An arginine on a helix, met by two acidic antibody side chains, stood out at this site on a putative pre-16S rRNA nuclease from Pseudomonadota. The rest of the site ran along that helix and across neighbouring loops and strands.

Here is the target: MTAGSATVLAFDYGERRIGVAIGNLLLREARALTVVANLNREVRFAEMGKLITEWQPERIVVGLPCHPDGTPHEMTQQAKRFGNQLNGRFGVPVFWVDERYSSVAAAAALAEAGVKVSQKTSLDAEAARIILQQYFDEHVPA

The binder started as this antibody Fv: VH: QVQLQESGPGLVKPSQTLSLTCSFSGFSISTSTHHVGWIRQPSGKGLEWLAYILPDGEKQYNPSLKSRLTISKDTSKNQVSLKITSVTAADTAVYFCAREEQFLVDYWGQGTLVTVSS VL: DIQMTQSTSSLSASVGDRVTITCRASQRISNYLAWYQQKPGKAVKLLIYYANKLQSGVPSRFSGSGSGTDYTLTISSLQQEDFATYFCQQYYKRFGTFGQGTKLEIK

Backbone model:
Amino acid sequence: MTAGSATVLAFDYGERRIGVAIGNLLLREARALTVVANLNREVRFAEMGKLITEWQPERIVVGLPCHPDGTPHEMTQQAKRFGNQLNGRFGVPVFWVDERYSSVAAAAALAEAGVKVSQKTSLDAEAARIILQQYFDEHVPA
Amino acid sequence: QVQLQESGPGLVKPSQTLSLTCSFSGFSISTSTHHVGWIRQPSGKGLEWLAYILPDGEKQYNPSLKSRLTISKDTSKNQVSLKITSVTAADTAVYFCAREEQFLVDYWGQGTLVTVSS
Amino acid sequence: DIQMTQSTSSLSASVGDRVTITCRASQRISNYLAWYQQKPGKAVKLLIYYANKLQSGVPSRFSGSGSGTDYTLTISSLQQEDFATYFCQQYYKRFGTFGQGTKLEIK
Repeated sequence: MTAGSATVLAFDYGERRIGVAIGNLLLREARALTVVANLNREVRFAEMGKLITEWQPERIVVGLPCHPDGTPHEMTQQAKRFGNQLNGRFGVPVFWVDERYSSVAAAAALAEAGVKVSQKTSLDAEAARIILQQYFDEHVPA
Repeated sequence: QVQLQESGPGLVKPSQTLSLTCSFSGFSISTSTHHVGWIRQPSGKGLEWLAYILPDGEKQYNPSLKSRLTISKDTSKNQVSLKITSVTAADTAVYFCAREEQFLVDYWGQGTLVTVSS
Repeated sequence: DIQMTQSTSSLSASVGDRVTITCRASQRISNYLAWYQQKPGKAVKLLIYYANKLQSGVPSRFSGSGSGTDYTLTISSLQQEDFATYFCQQYYKRFGTFGQGTKLEIK
């Protein structure tokens, strides 16, 4: 069994940037990986293709944003279209995690972990890590 | 209410090109989270995906048939079309238009029979 | 490719019977399994998704169960309109593959 057969990539889709996290189904522990610029369709999916080729994930997780009260977010449909296009383009199964975390919540998590302020792009990657960790905790049996 | 309807030639001669059109209503491919594609069922056989097209125009084809297939969309007409070149008797089937999300098909057309015969 | 096997190609039953139809995947599919109903001359109808979720507008006598590689469609009390062909489908990986179908016939 190769490492890729247990690998999970997770994405926090934003209008300008996409946060990326990675984890392993056996270890069930997420880590922040990188941030991808969301400039246009061509750049976005070229960068996704590179990540998928490099890591060969068994599955992908995409966060579906919602307001703190649970009402639909403007970005929810955009995130769902993004995930469905990842599935359609690359053939990797895509799983959803409903999220209520904001950039403020991700920043608070980074501050608690001691991550320095100079790593602004870490906020988007940390949001993706939170999404993936939630997926492991809720949808992957120990 | 989502509806899909196929139209096609009914009868096609061997070596010719089979052209199919799916007209749909109740959604727009450009704003939907769903994709549209084609599934066929040869007589007495199982269902087989042929191709699908994404809202942004990305196309995916069944690898065993890819050299003969062309899928396209016309967003303004709510249509998705499929062409199959160099048809043989093996292409005789009922052809379905399908709306899907990650290959789960929530709406099918009624299907259109295409017979390839001299 | 993930192969889907419906070992029974045809099944005879009477109105009122409890009917089960089985489907086996060649690998684990994480409950990404759907059941469809096909009648001649009609659009195919989605019945069950995610192994056990009932599609809107489908009667409650239909239910799905199973996990891993083994899945079952159950009709608790067969009605006249239920005589049809039933297909399973995995939609875990591209291209979502179908079972060969089980034709449910009047006994």

Every structure and outcome you will hear about was computed, with no affinity measurement behind it. Residues are numbered sequentially along each chain.

At the start, heavy-chain Asp56 and Glu58 in CDR-H2 paired with that arginine, target Arg89. CDR-H3 reached target Lys80, Asn84 and Asn87, while the light chain lay against target Pro93 and Phe95. Each variant was built on the current lead and compared with it.

With heavy-chain Tyr52 to Arg and Leu54 to Arg in place, predicted binding fell sharply. In CDR-H2, the tyrosine had hydrogen-bonded to the backbone of target Gly88, and the leucine had rested against target Gln85 and Arg89. The variant could not be placed reliably. Repulsion from an arginine-rich surface was a plausible cause, though neither mutation could be blamed alone.

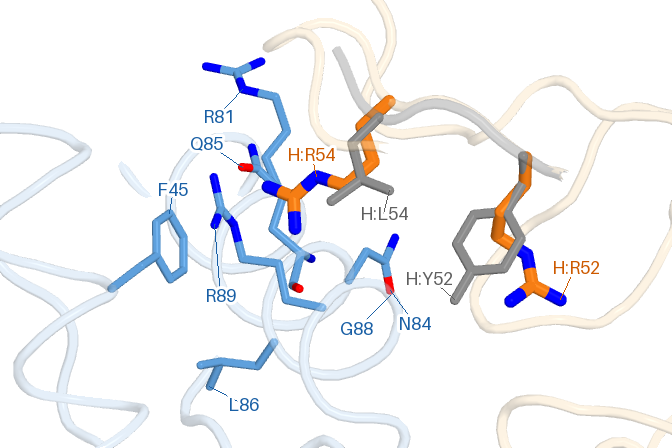
Heavy-chain Tyr52 to Arg and Leu54 to Arg are overlaid on the earlier pose, with old side chains gray, new ones orange, and target residues including Gln85, Gly88 and Arg89 blue. Throughout, dashed lines are the polar contacts of just the one model drawn; the text follows the consensus of the predictions, so the two can differ.

In the model, light-chain Tyr32 to Asn appeared to leave the antibody better at binding. This CDR-L1 position gave up most of its contact with target Phe95, while nearby light-chain Ser30 gained a hydrogen bond to target Arg59. Perhaps the smaller side chain let the loop settle differently. This variant became the current lead.

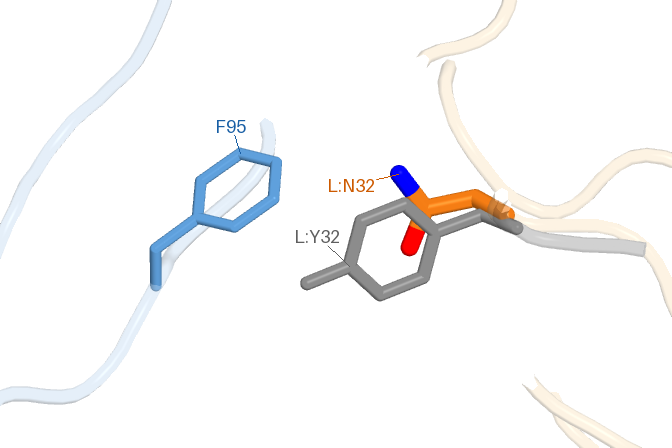
Light-chain Tyr32 to Asn is shown beside target Phe95.

For heavy-chain Pro55 to Asp, computed binding was higher. The CDR-H2 proline had only grazed target Gln85. Aspartate hydrogen-bonded to it and formed a salt bridge with target Arg81, suggesting that a carboxylate suited this basic stretch of helix. The mutation was carried forward.

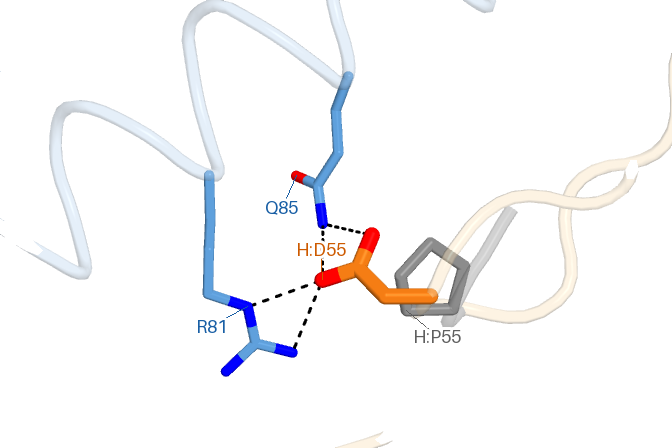
Heavy-chain Pro55 to Asp is shown with target Arg81 and Gln85.

With light-chain Arg94 to Trp, predicted binding held about steady. The CDR-L3 arginine had hydrogen-bonded to the backbone of target Gly88 and Arg89. Tryptophan lost those bonds but lay across target Arg89, Phe90 and Gly91, and heavy-chain Asp56 gained a salt bridge to target Arg41. The gains and losses may have cancelled, and the lead kept its arginine.

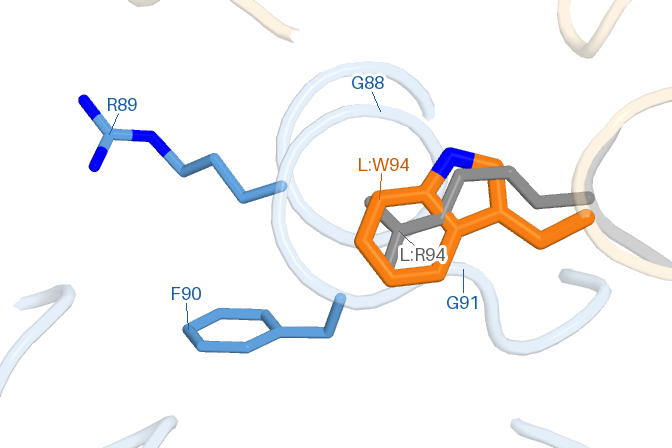
Light-chain Arg94 to Trp appears with target Gly88, Arg89, Phe90 and Gly91.

On this prediction, heavy-chain Ser32 to Trp and Glu58 to Ala made binding weaker. In CDR-H1, where serine had made little contact, tryptophan covered target Gln77, Lys80 and Arg81, but heavy-chain Thr33 lost its hold on the helix. Alanine still touched target Arg89, without the salt bridge. Either change could have been costly, and neither was kept.

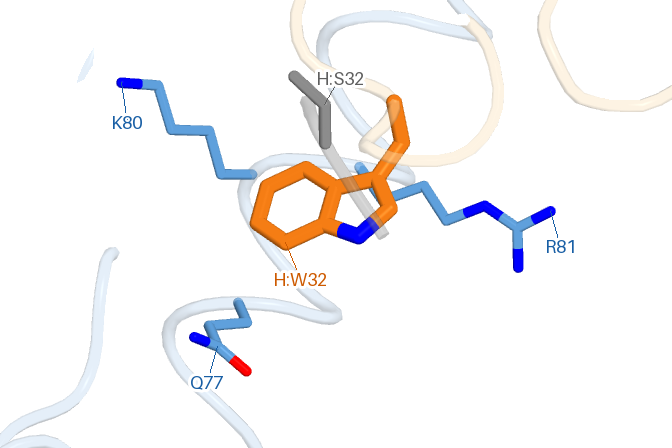
Heavy-chain Ser32 to Trp is drawn with target Gln77, Lys80 and Arg81.

With heavy-chain Gln60 to Lys and light-chain Ser30 to Tyr in place, modelled binding rose. The glutamine had hardly reached the target, whereas the longer lysine lay against target Arg89 and hydrogen-bonded to its backbone. The tyrosine traded serine's hydrogen bond with target Arg59 for packing against it. Their contributions could not be separated, and both entered the current lead.

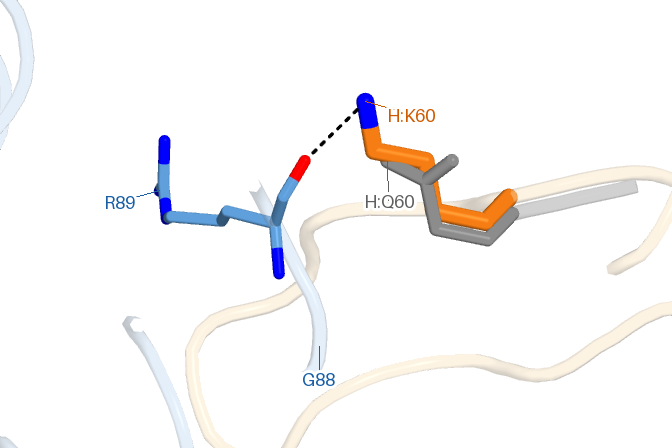
Heavy-chain Gln60 to Lys appears beside target Gly88 and Arg89.

In the model, heavy-chain Thr33 to Ser and Glu101 to Asp left the antibody much worse at binding. Serine kept a backbone hydrogen bond to target Asn84 but lost threonine's packing against target Lys80 and Arg81. In CDR-H3, aspartate lost glutamate's salt bridge to target Lys80 and its hydrogen bond to Asn84. Each side chain was one carbon smaller, so lost bulk or reach probably mattered. The pair was dropped.

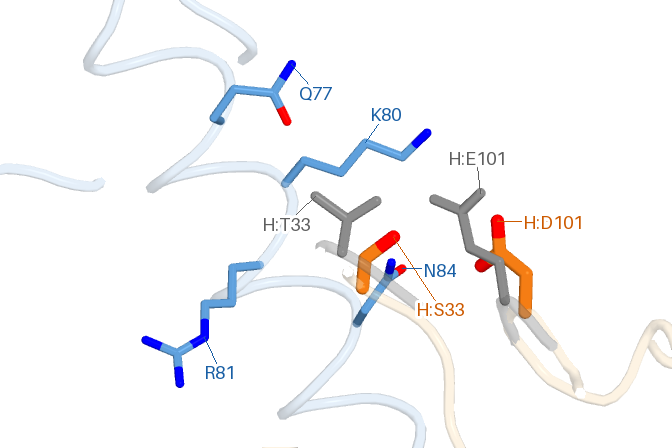
Heavy-chain Thr33 to Ser and Glu101 to Asp are shown with target Lys80, Arg81 and Asn84.

For light-chain Tyr92 to Lys, expected binding was far lower. This CDR-L3 tyrosine had hydrogen-bonded to target Glu58 and Arg59 while resting on target Pro93 and Phe95. Lysine merely brushed the proline. A flexible, charged chain apparently could not replace a ring tipped with a hydroxyl, and the tyrosine stayed.

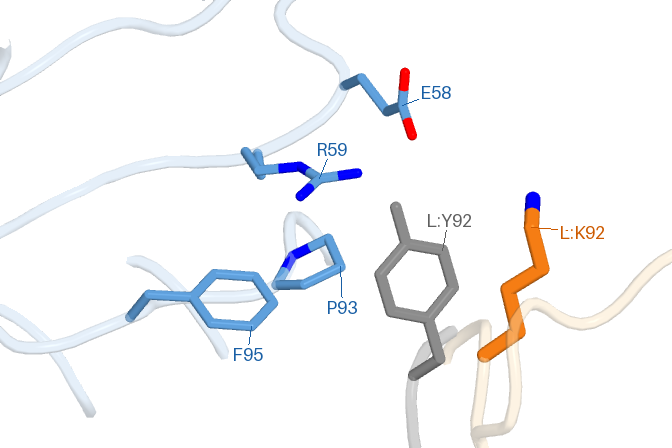
Light-chain Tyr92 to Lys is drawn with target Glu58, Arg59, Pro93 and Phe95.

With heavy-chain Ser32 to Thr, computed binding was essentially unchanged. Both small side chains only skimmed the helix near target Arg81, so there seemed little to gain or lose. The lead retained serine.

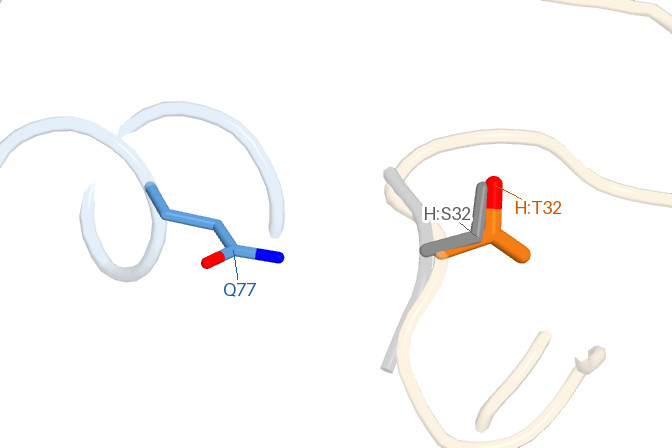
Heavy-chain Ser32 to Thr appears near target Gln77.

On this prediction, light-chain Tyr30 to Met made no real difference to binding. Methionine leaned on target Arg59 as tyrosine had, which suggested that the contact did not require an aromatic ring. Tyrosine remained.

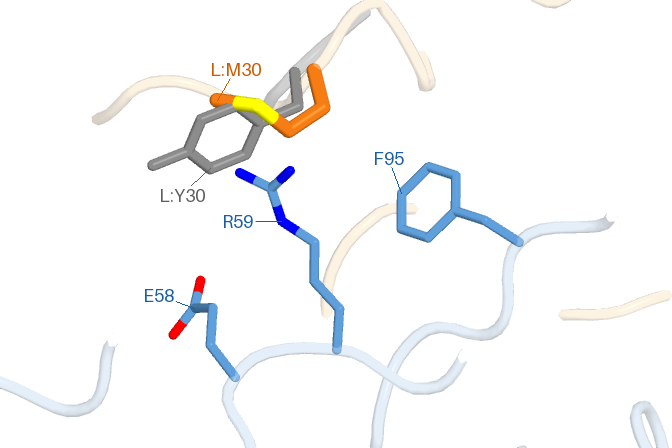
Light-chain Tyr30 to Met is shown with target Glu58, Arg59 and Phe95.

With heavy-chain Ser32 to Phe and Phe103 to Asn in place, predicted binding dropped steeply. Both positions made only glancing contact before and after, the former with target Gln77 and the latter with target Asn87, so their own contacts did not explain the result. Contacts were lost elsewhere in CDR-H1 and CDR-H2, hinting at shifted loops. Neither mutation was kept.

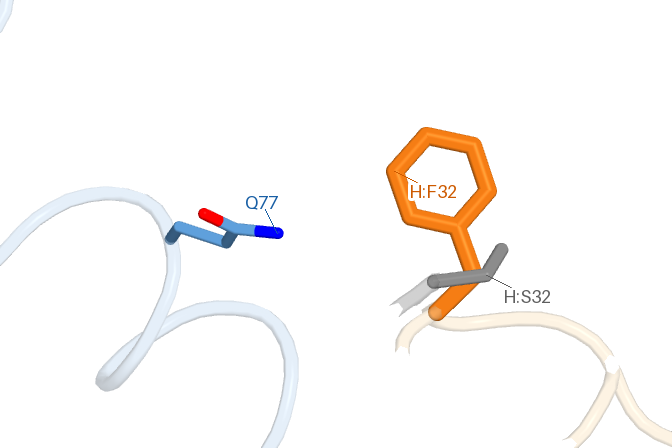
Heavy-chain Ser32 to Phe is drawn near target Gln77.

In the model, heavy-chain Glu58 to Arg appeared to leave a far poorer binder. Glutamate had formed a salt bridge with target Arg89, and reversing its charge probably set two positive groups against each other. No trustworthy pose emerged to check that idea, and the lead stood.

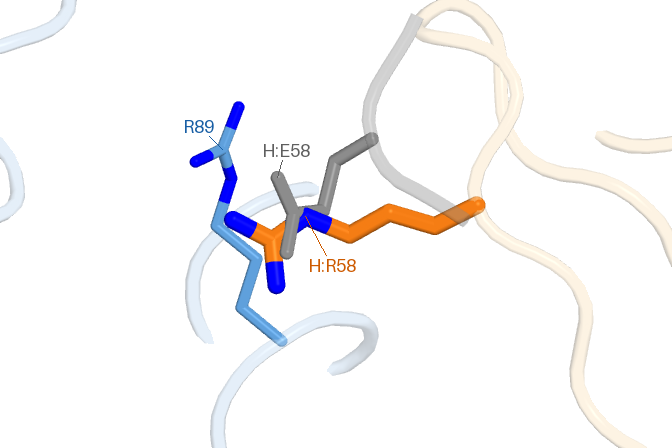
Heavy-chain Glu58 to Arg is shown beside target Arg89.

For heavy-chain Thr33 to Asp with Gln102 to Ile, computed binding was much lower. Aspartate lost threonine's packing against target Lys80. The CDR-H3 glutamine had hydrogen-bonded to target Asn84, Asn87 and the backbone of Val94. Isoleucine touched both asparagines but bonded only to Asn84, through its own backbone. Losing the amide may have hurt, although its effect was not isolated. Both mutations were discarded.

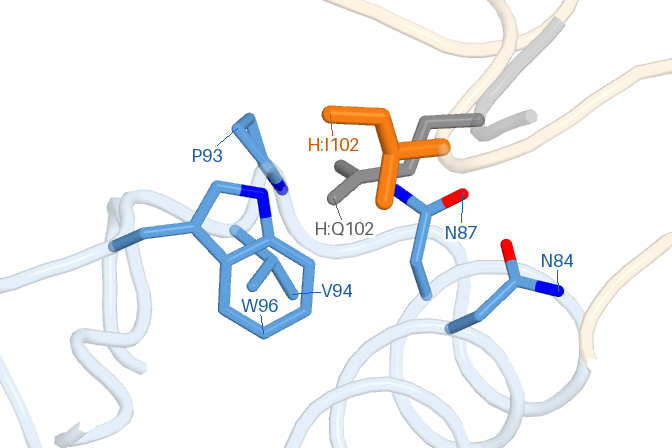
Heavy-chain Gln102 to Ile appears with target Asn84, Asn87 and Val94.

With heavy-chain Glu101 to Asn, predicted binding weakened greatly. Asparagine preserved a hydrogen bond to target Asn84 but lost the packing there and the salt bridge to target Lys80. Together with the earlier aspartate, this suggested that the position needed both charge and length. Glutamate stayed.

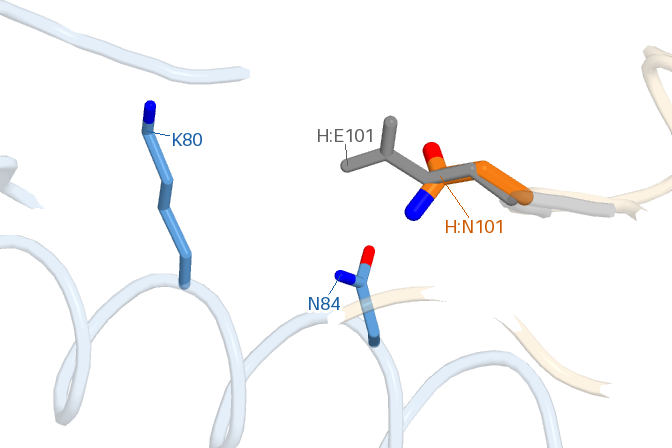
Heavy-chain Glu101 to Asn is drawn with target Lys80 and Asn84.

On this prediction, heavy-chain Asp55 to Gly made binding far weaker. Glycine removed the side chain that had engaged target Arg81 and Gln85, and the variant's position on the target became uncertain. Proline had supported a pose without those bonds, so added loop flexibility may also have contributed. The lead kept aspartate.

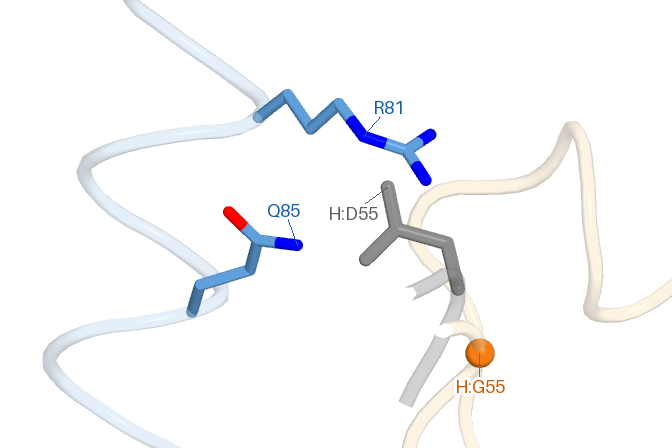
Heavy-chain Asp55 to Gly appears with target Arg81 and Gln85.

With heavy-chain Leu54 to Asp in place, modelled binding fell a long way. Leucine had nestled against target Gln85, Gly88 and Arg89, while aspartate scarcely made contact. Despite the positive charge nearby, this spot seemed to call for nonpolar bulk, a reading that also fitted the earlier arginine pair. Leucine was retained.

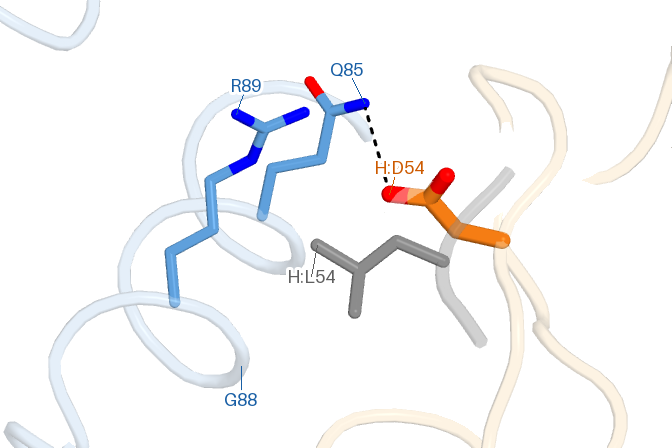
Heavy-chain Leu54 to Asp is shown with target Gln85, Gly88 and Arg89.

The best design overall therefore carried heavy-chain Pro55 to Asp and Gln60 to Lys, with light-chain Ser30 to Tyr and Tyr32 to Asn. It was predicted to bind far better than the starting antibody, with a confidently modelled interface.

Here is its sequence: VH: QVQLQESGPGLVKPSQTLSLTCSFSGFSISTSTHHVGWIRQPSGKGLEWLAYILDDGEKKYNPSLKSRLTISKDTSKNQVSLKITSVTAADTAVYFCAREEQFLVDYWGQGTLVTVSS VL: DIQMTQSTSSLSASVGDRVTITCRASQRIYNNLAWYQQKPGKAVKLLIYYANKLQSGVPSRFSGSGSGTDYTLTISSLQQEDFATYFCQQYYKRFGTFGQGTKLEIK

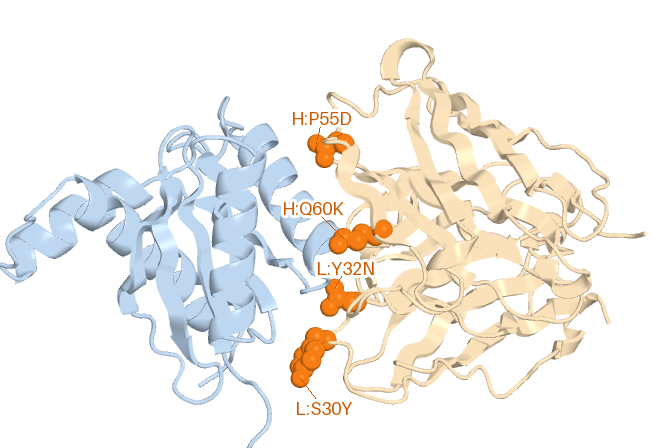
The whole final complex shows the target in pale blue and the binder in pale orange, with side chains that differ from the start as orange spheres.

So what did this target want from a binder? The predictions favored acidic side chains matched to its basic helix: heavy-chain Asp55 for target Arg81, heavy-chain Asp56 and Glu58 for target Arg89, and the full reach of heavy-chain Glu101 for target Lys80. Among those charges they favored nonpolar packing from heavy-chain Leu54. Heavy-chain Thr33, Tyr52, Lys60 and Gln102 added packing and hydrogen bonds, though each was changed only alongside another residue.

On the light chain, the predictions favored the ring and hydroxyl of Tyr92, preferred asparagine to tyrosine at position 32, and tolerated methionine at 30 and tryptophan at 94. On the heavy chain, they argued against arginine at 58 or at 52 and 54 together, an acid in place of Leu54, and removing the carboxylate at 55 or 101. Bulky rings at heavy-chain position 32 also looked risky, on the evidence of paired mutations alone.